Antibody substitutions against a bacterial macrophage migration inhibitory factor

Target, bacterial macrophage migration inhibitory factor (MIF): MPYIEVKLAKQASRKQERILTEKLGEAITSVPGKTAAGLMVSISSDEHIYKGGEFLEYGAYVNVVFKTGVTRADCEKFNEAIFTIMEEDLKVPKENVYTTFQYCDDFGVQGKFL

Starting antibody Fv: VH: QVQLQESGPGLVKPSETLSLTCTVSGFINPRDDSHWVRQAPGKGLEWLGVIDDRGLSDYNTPFTSRLTISVDTSKNQFSLKLSSVTAADTAVYYCARDNDLALLHWGQGTLVTVSS VL: EIVLTQSPDFQSVTPKEKVTITCRASQSVLKLLHWYQQKPDQSPKLLIKHATQLLSGIPSRFSGSGSGTDFTLTINSLEAEDAATYYCQQTYTILDTFGQGTKLEIK

The site centres on a charged helical stretch of MIF, R14 to E26, and the preceding loop, Q11 to S13. Antibody residues carry H: for the heavy chain or L: for the light chain, while unprefixed residues are the target's. Numbering is sequential along each chain rather than following an antibody scheme. All structures and binding outcomes here are computed, and none has been measured. Each mutant is built on the running best, initially the starting Fv, and compared with it.

L:L30, in CDR-L1, rests against E26. If the L:L30->I mutant were made, would it lose grip on the target?

Prediction: No, its grip would tighten greatly, and it becomes the running best. Isoleucine still meets E26, and elsewhere H:R54 settles against R14. The different branching may fit the helix better, though the contacts hardly explain so large a gain.

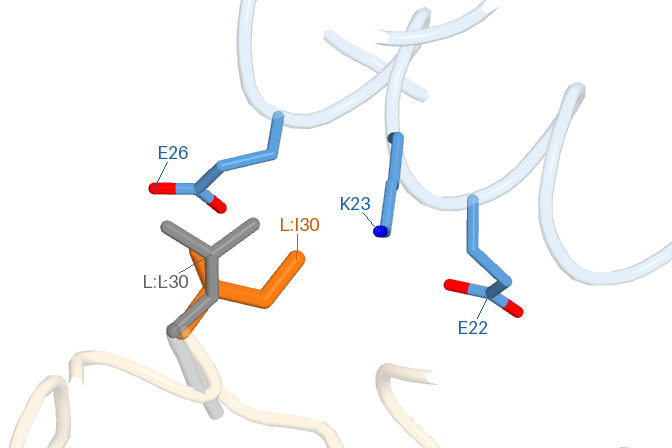
L:L30->I beside E22, K23 and E26, with the old side chain gray, the new one orange and target residues blue. Only one of the repeated predictions is pictured each time, with dashes for its possible hydrogen bonds; the text goes by what most predictions agree on, which may be fewer bonds.

L:I30 now occupies that spot beside E26. Does L:I30->V raise binding?

Prediction: It doesn't; it lowers it sharply, so isoleucine stays. Valine still reaches E26, but H:D33 trades its hydrogen bond to the K15 backbone for a salt bridge with R14, and H:L101 leaves K15. Since leucine and valine both do worse, the position may need isoleucine's length and its branching near the backbone together.

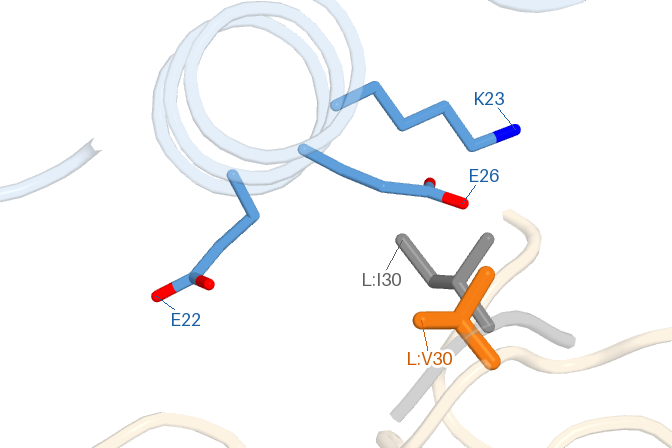
L:I30->V beside E22, K23 and E26.

H:R54, in CDR-H2, hydrogen-bonds to the A12 backbone and lies against the like-charged R14. L:Y92, in CDR-L3, leans on K23 and bonds to it through its own backbone. Weaker or stronger: the binder with H:R54->K + L:Y92->F?

Prediction: Weaker, and neither is kept. Lysine loses the A12 bond and the packing with R14 while staying near its positive charge. Phenylalanine preserves both K23 contacts. This pair alone cannot show which substitution is responsible.

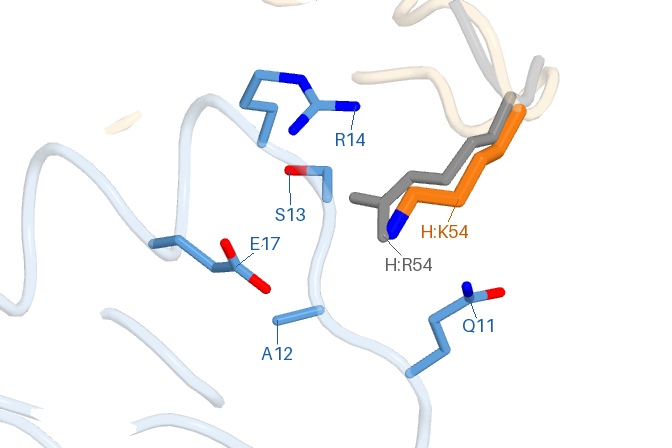
H:R54->K with Q11, A12, S13, R14 and E17.

In CDR-H2, H:D52 touches R14 and hydrogen-bonds to its backbone, while H:L56 covers Q11 and S13. Would the H:D52->Q + H:L56->S mutant lose grip?

Prediction: Yes, its grip would loosen greatly, and the pair is dropped. The antibody shifts: glutamine meets S13 and bonds to Q16, while serine only grazes K91. The H:D53 salt bridge to R14 goes, as do bonds to the A12 and K15 backbones. One or both original residues probably help hold this loop in register.

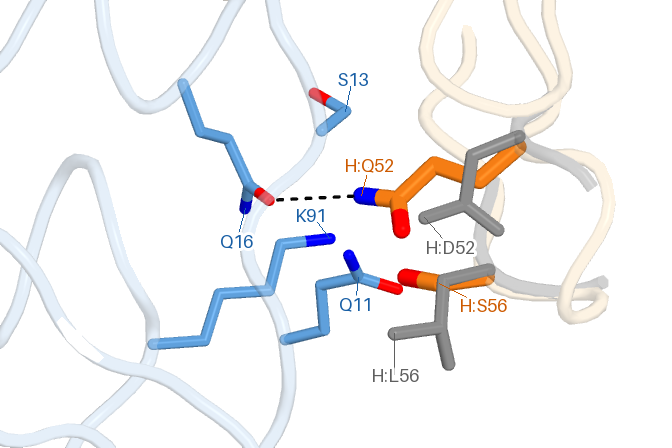
H:D52->Q + H:L56->S with Q11, S13, Q16 and K91, the old binder laid onto the new pose.

L:Y92 holds K23 through packing and a backbone hydrogen bond. Does L:Y92->F on its own raise binding?

Prediction: It doesn't; it lowers it, and tyrosine stays. Both K23 contacts survive, so they do not explain the loss, although a polar tip may suit these charged surroundings. This substitution could account for the decline seen when it accompanies H:R54->K.

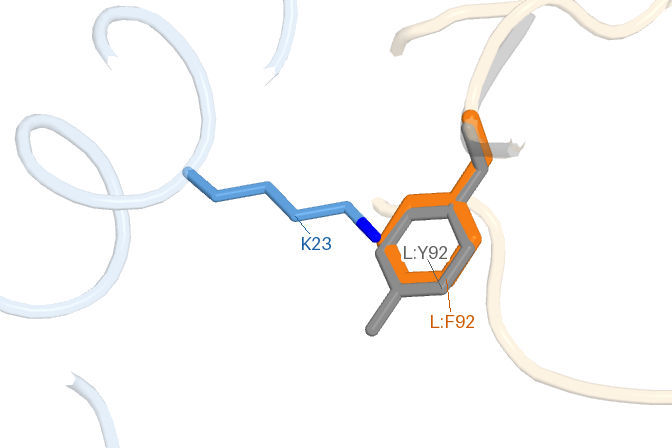
L:Y92->F beside K23.

L:T91, in CDR-L3, only brushes I19. Weaker or stronger: the binder with L:T91->V?

Prediction: Weaker, so threonine is retained. Valine makes equally slight contact with I19, but H:L101 comes away from K15 and I19, and H:R54 stops packing against R14. Replacing a hydroxyl with a methyl may disturb how neighbouring loops are arranged.

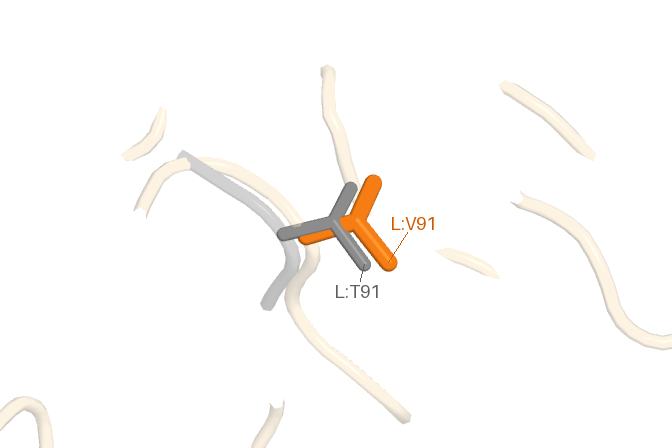
L:T91->V, with no target residue near enough to be drawn.

H:D33, in CDR-H1, hydrogen-bonds to the K15 backbone, and H:L101, in CDR-H3, nestles among K15, R18 and I19. If H:D33->G + H:L101->N were made, would the binder lose grip?

Prediction: Yes, by a wide margin, and the running best stands. Glycine makes no lasting contact, and asparagine keeps only R18. L:H50 gains a hydrogen bond to E22, but L:I94 loses its backbone bond to K15. Reduced hold around K15 is a likely cause, and either substitution could contribute.

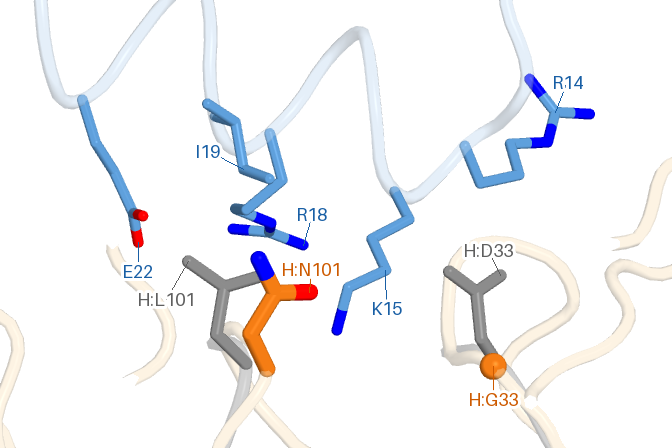
H:D33->G + H:L101->N with R14, K15, R18, I19 and E22.

L:L32, in CDR-L1, sits against E22. Does L:L32->F raise binding?

Prediction: It doesn't; it lowers it steeply, and leucine stays. The ring reaches K23 as well as E22, and heavy-chain contacts rearrange around R14. The added contacts do not explain the loss; perhaps the bulkier side chain alters how the whole Fv sits.

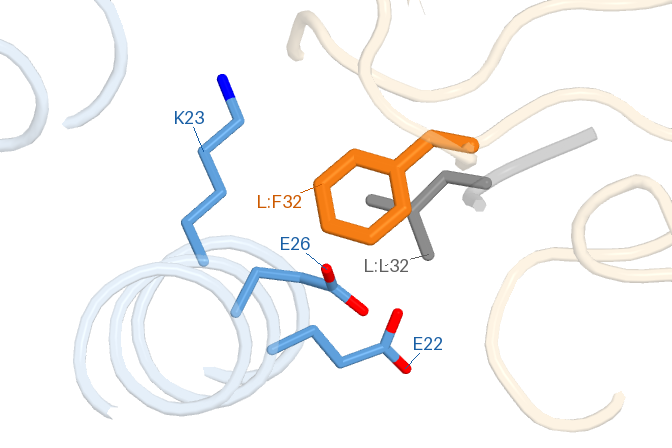
L:L32->F with E22, K23 and E26.

H:D100, in CDR-H3, forms a salt bridge with R18. Weaker or stronger: the binder with H:D100->R?

Prediction: Stronger, and it joins L:I30 in the running best. Arginine forms a salt bridge with E22, one helical turn along, and L:H50 also comes against E22. The long side chain's reach to this acidic partner seems to outweigh having a positive charge close to R18.

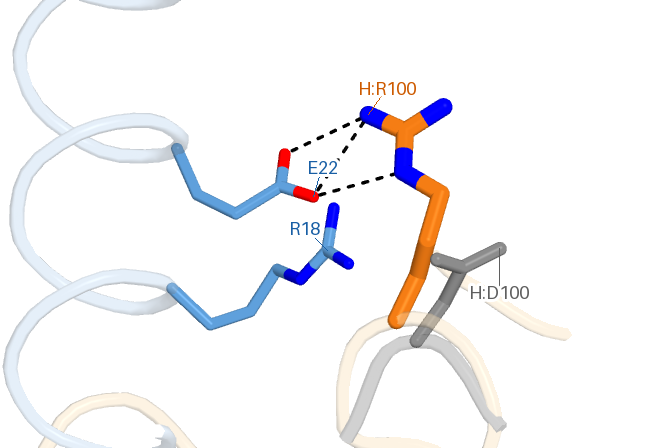
H:D100->R with R18 and E22.

H:L56 lies over Q11 and S13, and L:Y92 over K23. Would the H:L56->T + L:Y92->Q mutant lose grip?

Prediction: No, its grip stays about the same, and the pair is not adopted. Threonine keeps only S13, glutamine preserves the packing and backbone bond with K23, and L:L32 now touches K23 too. Unless the two effects cancel, a polar side chain can apparently stand in for the ring of L:Y92.

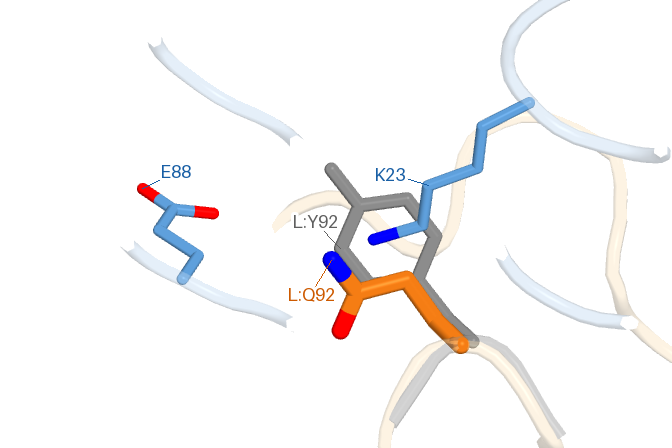
L:Y92->Q with K23 and E88.

H:R54 now contacts Q11 and R14 and bonds to the A12 backbone, while L:D96, in CDR-L3, forms a salt bridge with K15. Does H:R54->Y + L:D96->S raise binding?

Prediction: It doesn't; it lowers it drastically, and both are discarded. The mutant cannot be placed reliably on the target, so its contacts are unknown. Serine cannot balance the charge of K15, a plausible cost, but its effect cannot be separated from the tyrosine's.

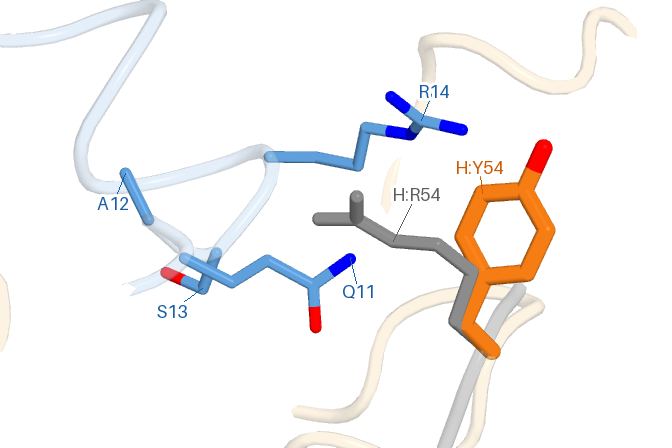
H:R54->Y with Q11, A12, S13 and R14, the mutant laid onto the earlier design's pose.

H:D32, in CDR-H1, makes only glancing contact with R18 in the running best. Weaker or stronger: the binder with H:D32->Y?

Prediction: Neither, so aspartate remains. Tyrosine lies against R18, while H:V50 loses contact with K15. The gain and loss may offset each other, or this position may matter little.

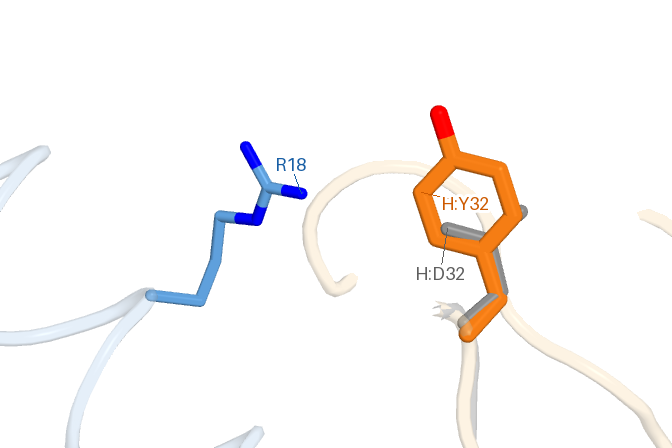
H:D32->Y beside R18.

H:D33 still bonds to the K15 backbone, and H:L56 still touches Q11 and S13. If H:D33->N + H:L56->N were made, would the binder lose grip?

Prediction: No, its grip would tighten, and both enter the running best. H:N33 packs against K15 in place of the hydrogen bond, and H:N56 keeps S13. H:R54 gains a hydrogen bond to Q11, H:R100 settles against R18, and L:L32 meets K23. Small neutral amides may allow a closer fit, but neither can be credited alone.

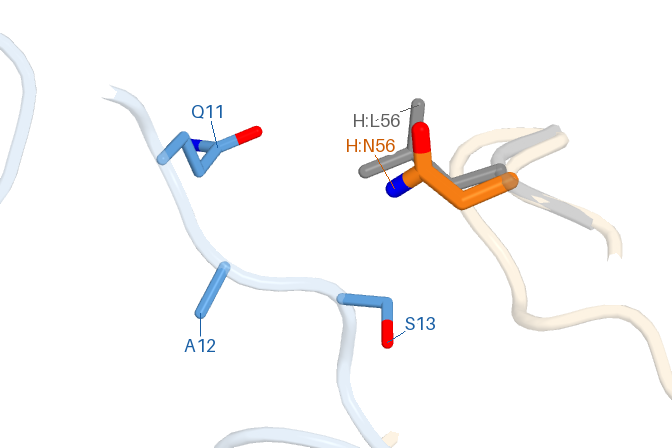
H:L56->N with Q11, A12 and S13.

H:L101 now contacts K15, R18, I19 and E22. Does H:L101->W raise binding?

Prediction: It doesn't; it lowers it greatly, and leucine is kept. Tryptophan merely skims R18 and E22. New bonds form to R18 elsewhere, but H:N33 and H:V50 both leave K15, and H:R54 loses its bond to Q11. The ring is probably too large for the space leucine fills.

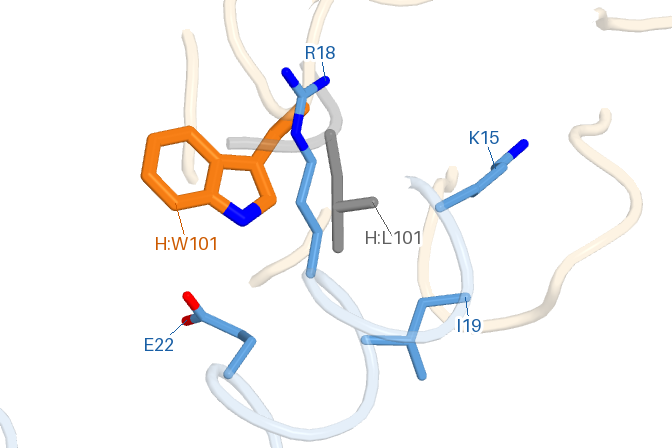
H:L101->W with K15, R18, I19 and E22.

H:L101 again starts among those same helix residues. Weaker or stronger: the binder with H:L101->T?

Prediction: Much weaker, leaving the running best unchanged. Threonine reaches only R18, and H:N33 leaves K15, despite new hydrogen bonds elsewhere to R18 and E22. Together with the tryptophan mutant and the earlier pair containing H:L101->N, this suggests a need for a medium-sized nonpolar side chain against I19 and the carbon stems of its charged neighbours.

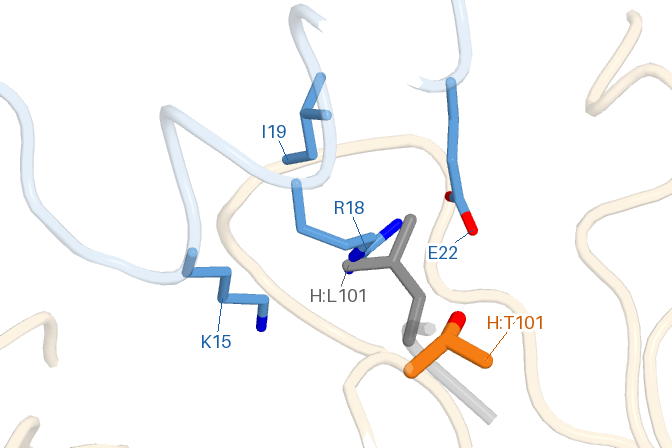
H:L101->T with K15, R18, I19 and E22.

H:R31, in CDR-H1, lies against R14 despite their shared charge. Would the H:R31->N mutant lose grip?

Prediction: No, its grip stays about the same, and arginine remains. Asparagine hydrogen-bonds to R14, as does the H:P30 backbone, and H:D32 forms a salt bridge with R18 as H:R100 stops packing there. These may be roughly equivalent ways of engaging the same residues.

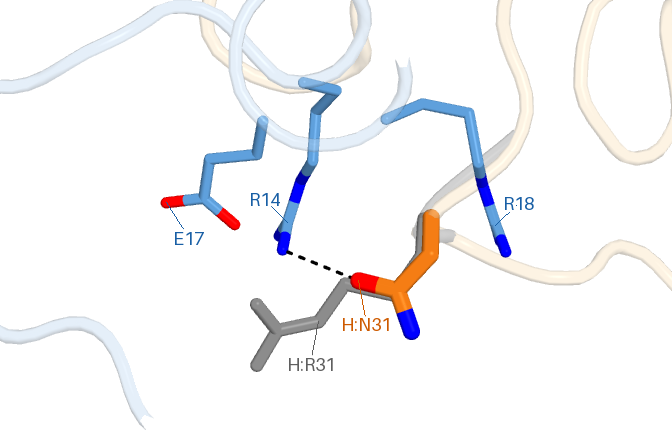
H:R31->N with R14, E17 and R18.

The overall best carries L:L30->I + H:D100->R + H:D33->N + H:L56->N. It is predicted to bind far better than the start, and its interface is modelled with confidence.

Final sequence: VH: QVQLQESGPGLVKPSETLSLTCTVSGFINPRDNSHWVRQAPGKGLEWLGVIDDRGNSDYNTPFTSRLTISVDTSKNQFSLKLSSVTAADTAVYYCARDNRLALLHWGQGTLVTVSS VL: EIVLTQSPDFQSVTPKEKVTITCRASQSVIKLLHWYQQKPDQSPKLLIKHATQLLSGIPSRFSGSGSGTDFTLTINSLEAEDAATYYCQQTYTILDTFGQGTKLEIK

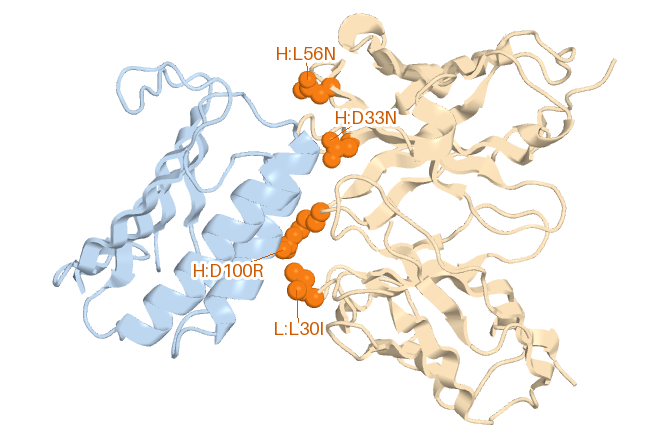
The whole final complex, with the target pale blue, the binder pale orange and side chains that differ from the start as orange spheres.

What does this target want from a binder? The predictions favor closely sized aliphatic side chains along the helix: H:L101 among K15, R18, I19 and E22, L:I30 against K23 and E26, and L:L32 against E22 and K23. They also favor arginine at H:100 to pair with E22. The best model keeps acidic partners for the start of the helix, H:D52 and H:D53 at R14 and L:D96 at K15, though none is tested alone. Asparagines at H:33 and H:56 are favored as a pair, and polar groups appear useful at L:91 and L:92, while H:31 and H:32 tolerate the substitutions tried.

The predictions argue against bulky rings at L:32 or H:101, shorter side chains at L:30 or H:101, and nonpolar replacements for L:T91 or L:Y92. They also disfavor the tested pairs that remove H:D52 or L:D96. Extra contacts are not enough in these models: several mutants gain hydrogen bonds or salt bridges and still fare much worse when packing around K15 is lost.